Scientist: The target is a WGR domain-containing protein from Burkholderiales, possibly just one domain of it. The site spans strands, a helical stretch and nearby loops. The binder is an antibody Fv with heavy (HC) and light (LC) chains, each numbered sequentially.

Target: MKTNREQPFAVGKYLVSPLSRRIDAGGFAASVSIRSGRGTGTHDRVFRFAASFDTREGALRHAAEQGREWAQRALLA

Starting design: VH: QVQLVQSGAEVKKPGASVKVSCKAFGYTFTDYFMHWVRQAPGQGLEWVGWINIKSLMINYAQKFQGRVTMTRDTSISTAYMELSRLRSDDTAVYYCARAENPNKAMDIWGQGTMVTVSS VL: DIQMTQSPSSVSASVGDRVTIACRASESVSNKLNWYQQRPGKAPQLLIYAASNLQSGVPSRFSGSGSGTDFTLTINSLQPEDFATYYCQQVDDFIFTFGGGTKLEIK

Colleague: Nothing here is a binding measurement; structures and outcomes alike come from a prediction model.

Scientist: The first trial pairs HC L56D with LC D93N. What do the original residues touch, and what happens?

Colleague: HC L56 rests against target A50, their backbones hydrogen-bonded. LC D93 forms a salt bridge with target K13 and hydrogen bonds with Y14 and S36. The pair is expected to hurt badly. No reliable pose emerges; putting charge at a nonpolar contact may be costly, but neither change is isolated.

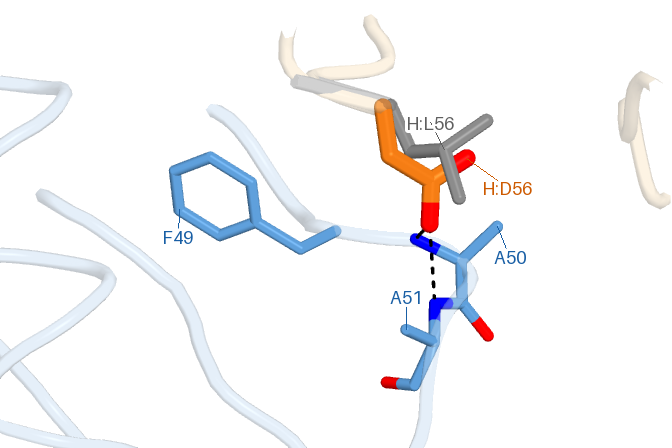
HC L56D near target F49, A50 and A51, with the old side chain gray, the new one orange and target residues blue. Only one of the repeated predictions is pictured each time, with dashes for its possible hydrogen bonds; the text counts only contacts that most of the models share.

Scientist: How about LC E27T with LC D93E?

Colleague: LC E27 grazes target H43, while LC D93 bonds with target K13, Y14 and S36. Little difference from the baseline, our best design so far, is expected. LC T27 has no lasting contact, and LC E93 lies against target W70, perhaps offsetting the lost bonds.

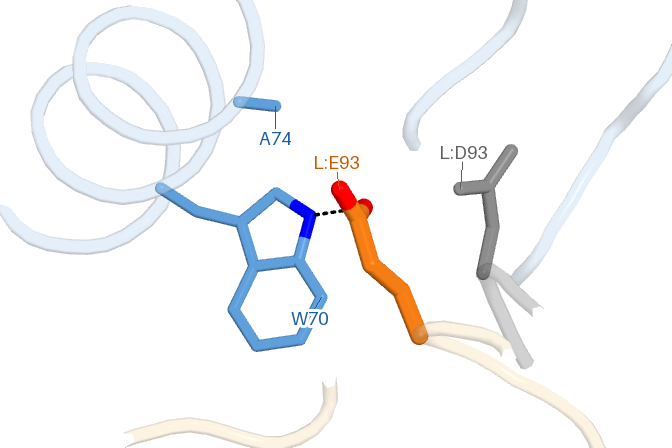
LC D93E near target W70 and A74, with the old binder overlaid on the new pose.

Scientist: And HC L56D with LC D93Y?

Colleague: These again replace the partners of target A50 and of K13, Y14 and S36. They are expected to hurt severely, leaving the binder's placement uncertain. Suspicion falls on the recurring HC aspartate, though the LC changes could contribute.

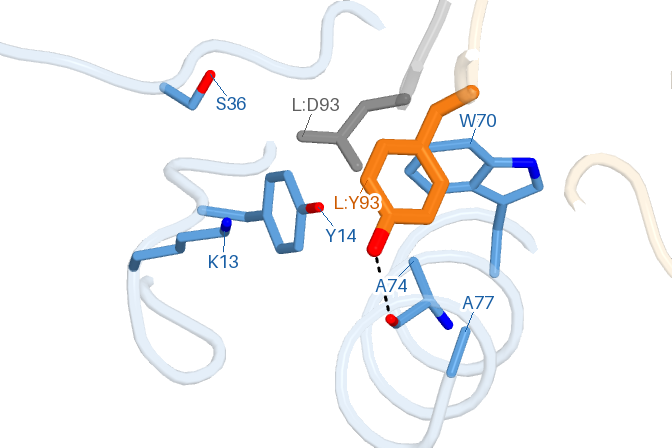
LC D93Y with target K13, Y14, S36, W70, A74 and A77.

Scientist: What does LC D92E do?

Colleague: LC D92 has no consistent target partner, and the change looks neutral. Glutamate finds none either, plausibly explaining the result, although LC I95 now meets target R45.

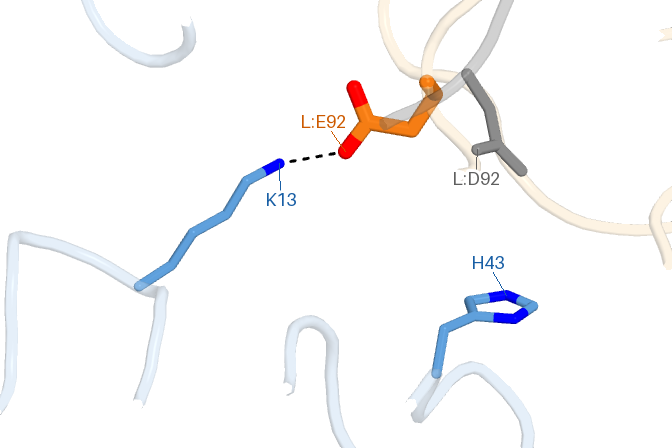
LC D92E near target K13 and H43.

Scientist: What about HC M57V plus LC F94H?

Colleague: HC M57 nestles among target F47, F49, Q66 and W70; LC F94 contacts target Y14, I34, H43, R45, F47 and W70. Replacing both is expected to hurt greatly. There is no trustworthy pose, but shorter valine and more polar histidine may cover this aromatic surface poorly.

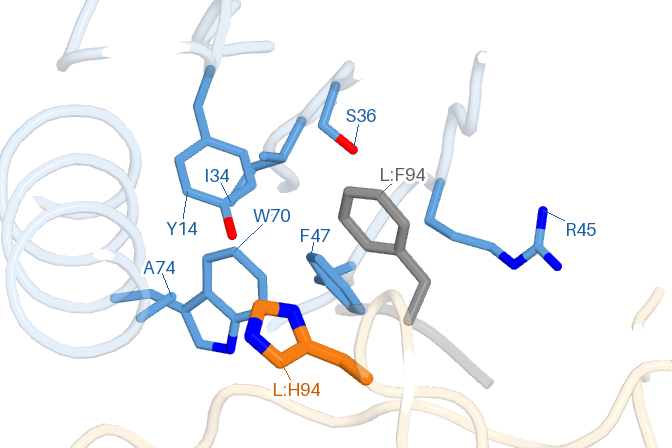
LC F94H overlaid on the earlier pose, near target Y14, I34, R45, F47 and W70.

Scientist: And LC D93E alone?

Colleague: Exchanging the aspartate that bonds with target K13, Y14 and S36 should make little difference. Glutamate only brushes those residues, suggesting the bonds bring little net benefit.

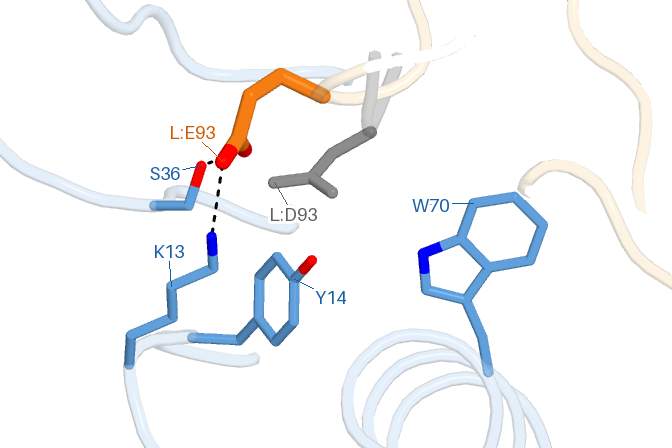
LC D93E beside target K13, Y14, S36 and W70.

Scientist: How does HC N59L fare?

Colleague: HC N59 leans on target F47. The prediction is essentially unchanged. Leucine touches target R45 as well as F47, but HC I58 loses its packing against target R48, so the effects may cancel.

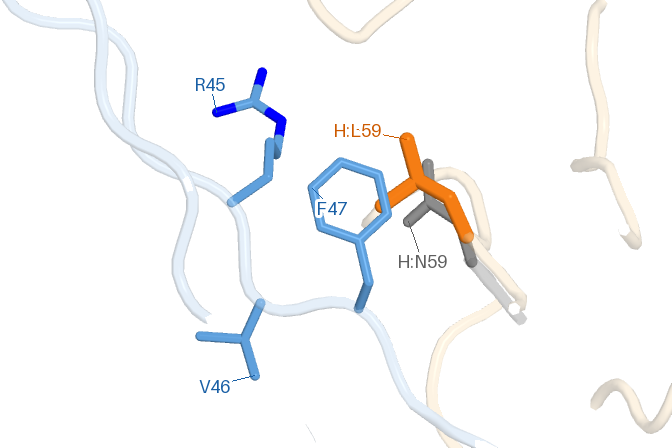
HC N59L beside target R45, V46 and F47.

Scientist: What happens with LC F94L?

Colleague: The ring spans target Y14, I34, H43, R45, F47 and W70. The swap is expected neither to help nor to hurt. Leucine retains R45, F47 and W70, which may be the contacts that matter most.

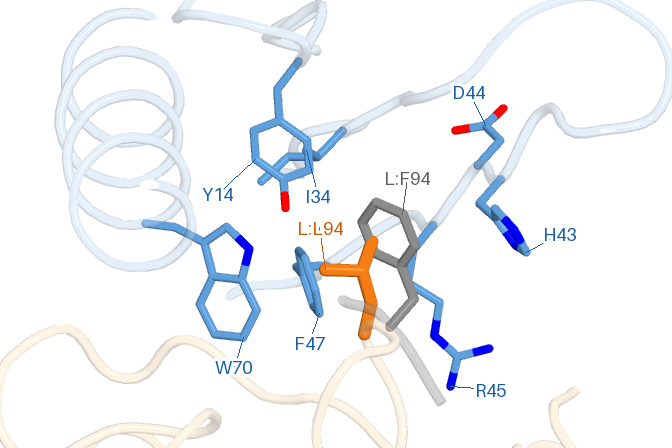
LC F94L among target Y14, I34, H43, R45, F47 and W70.

Scientist: And LC D93G?

Colleague: This removes the side chain bonded to target K13, Y14 and S36. It is expected to help, and becomes the baseline. Glycine just skims target W70, while HC N101 gains packing against target R73. Glycine may relax the loop, or spare the cost of stripping water from an acidic group.

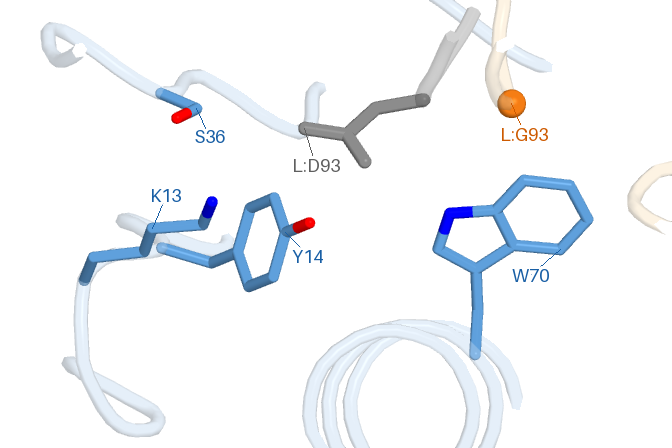
LC D93G near target K13, Y14, S36 and W70.

Scientist: From there, what about HC M57Y with LC I95L?

Colleague: HC M57 sits on the target's aromatic patch around F47, and LC I95 lightly touches target R45. Together the changes are expected to hurt substantially. No dependable pose results. Rigid tyrosine may fit less well than flexible methionine, though, as with valine, another change clouds the cause.

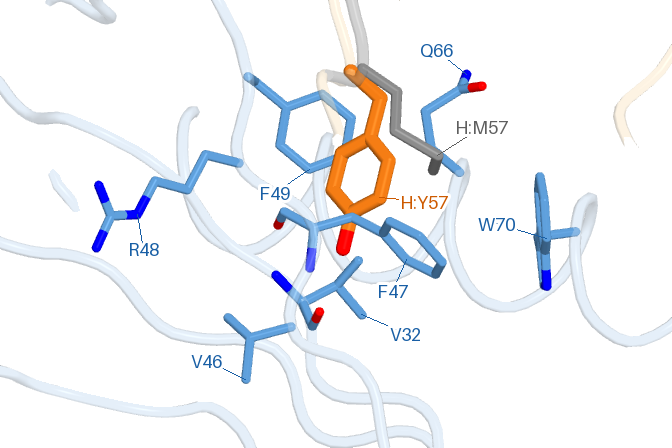
HC M57Y overlaid on the earlier pose, near target F47, F49, Q66 and W70.

Scientist: What does HC F33P do?

Colleague: HC F33, in the first heavy-chain binding loop, grazes target W70 and R73. The variant comes out level with the baseline. Proline makes no stable contact; LC K32 gains packing on target A77 while HC N101 loses it on target R73, possibly an even trade.

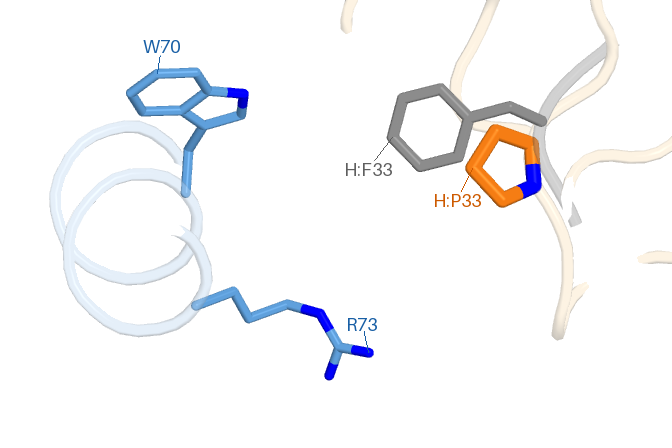
HC F33P near target W70 and R73.

Scientist: How about LC F94W?

Colleague: In this baseline, LC F94 contacts target I34, H43, R45, F47 and W70. No real shift is expected. Like leucine, tryptophan keeps R45, F47 and W70, suggesting that hydrophobic coverage matters more than exact size.

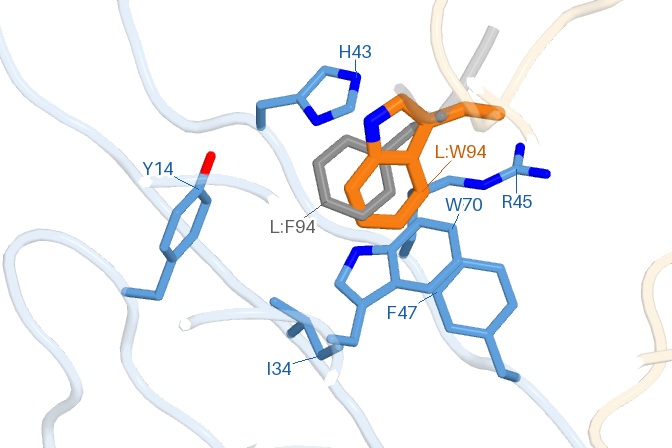
LC F94W among target Y14, I34, H43, R45, F47 and W70.

Scientist: And HC W50K with HC N103D?

Colleague: HC W50 presses against target F47 and W70, while HC N103 brushes target A74 and A77. This trial is expected to hurt a great deal, and yields no convincing pose. Both changes put charge beside nonpolar surfaces, a plausible penalty, but their shares are unknown.

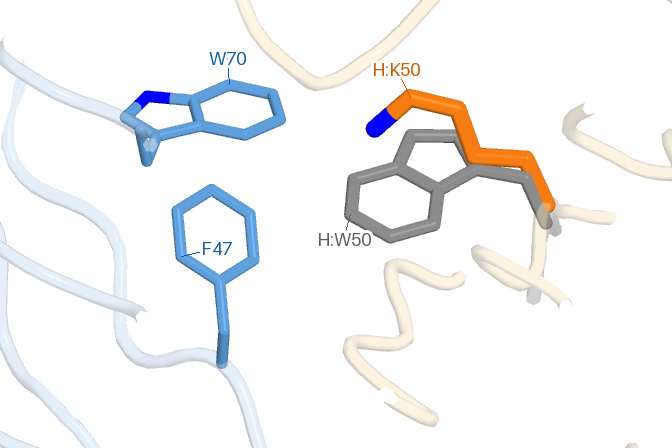
HC W50K overlaid on the earlier pose, beside target F47 and W70.

Scientist: What comes of HC F33Y with HC I58L?

Colleague: HC F33 skims target W70 and R73; HC I58 lies against target R48, with a hydrogen bond between their backbones. The pair is expected to help greatly, and both join the baseline. HC Y33 only grazes target W70. HC L58 keeps the backbone bond but packs against target A50. Elsewhere, HC E100 gains a backbone hydrogen bond to target R73, HC N103 settles against target A74, and LC E27 hydrogen-bonds to target H43. The binder may seat better overall, though neither change can take the credit alone.

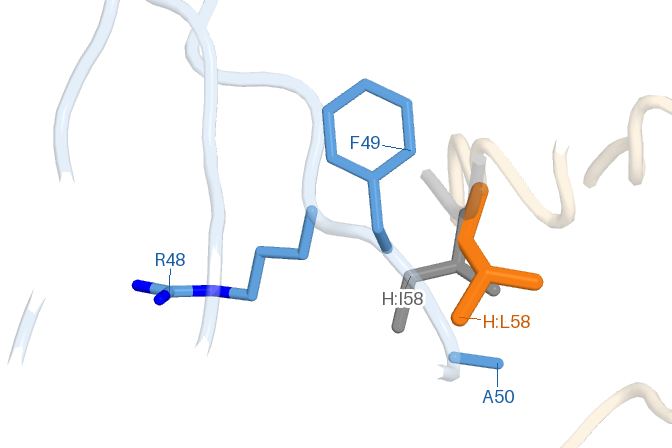
HC I58L beside target R48, F49 and A50.

Scientist: And HC N101G?

Colleague: HC N101, in the third heavy-chain binding loop, rests on target R73. Removing its side chain is expected to help, so the change is kept. Glycine makes only faint contact there, but HC P102 now packs against target R73, HC M57 against target Q66, and LC E27 against target R38. Hydrogen bonds from HC S55 to target Q66 and LC E27 to target H43 disappear, as does HC N103's packing on target A74. This mixed exchange doesn't clearly explain the gain; added loop freedom might.

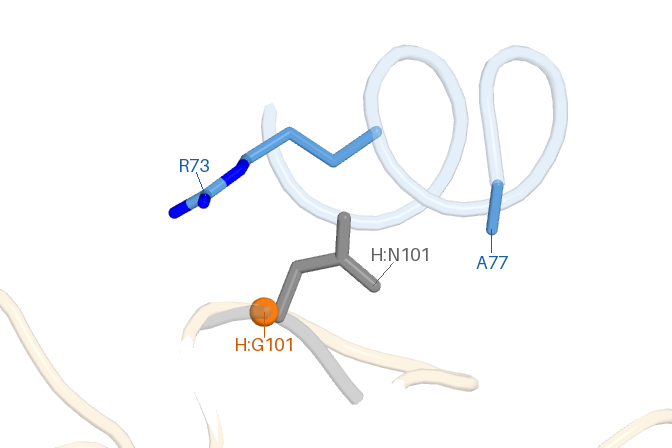
HC N101G near target R73 and A77.

Scientist: Which design comes out best overall?

Colleague: The one carrying LC D93G with HC F33Y, I58L and N101G. Together they are expected to help greatly relative to the start, and the interface is predicted with confidence.

Final design: VH: QVQLVQSGAEVKKPGASVKVSCKAFGYTFTDYYMHWVRQAPGQGLEWVGWINIKSLMLNYAQKFQGRVTMTRDTSISTAYMELSRLRSDDTAVYYCARAEGPNKAMDIWGQGTMVTVSS VL: DIQMTQSPSSVSASVGDRVTIACRASESVSNKLNWYQQRPGKAPQLLIYAASNLQSGVPSRFSGSGSGTDFTLTINSLQPEDFATYYCQQVDGFIFTFGGGTKLEIK

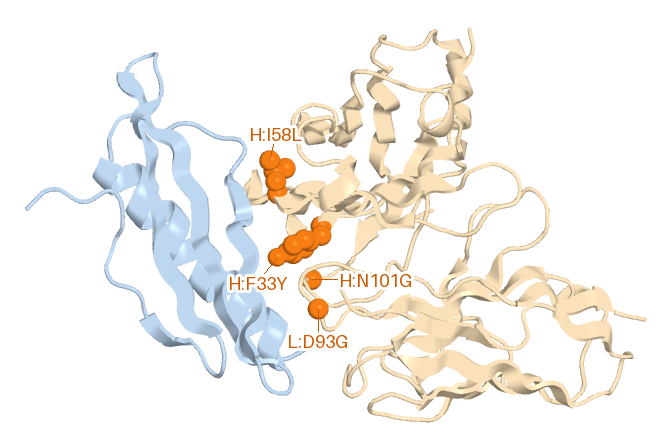
The final complex, with the target pale blue, the binder pale orange and side chains that differ from the start as orange spheres.

Scientist: So what does this target want from a binder?

Colleague: The predictions favor hydrophobic cover over target F47 and W70, supplied by aromatic HC W50, flexible HC M57 and LC F94, where leucine or tryptophan also serves. Leucines at HC 56 and 58 pack against target A50 while their backbones bond to target A50 and R48, respectively. Around that core, HC P102 meets target W70 and R73, and acidic LC E27 and D92 form salt bridges with target R38, though the value of those bridges is untested.

Glycine is favored at LC 93 and HC 101, even at the expense of side-chain contacts. The predictions argue against charge at HC 50 or 56 and against valine or tyrosine at HC 57, with the caution that each of those appears only in paired changes.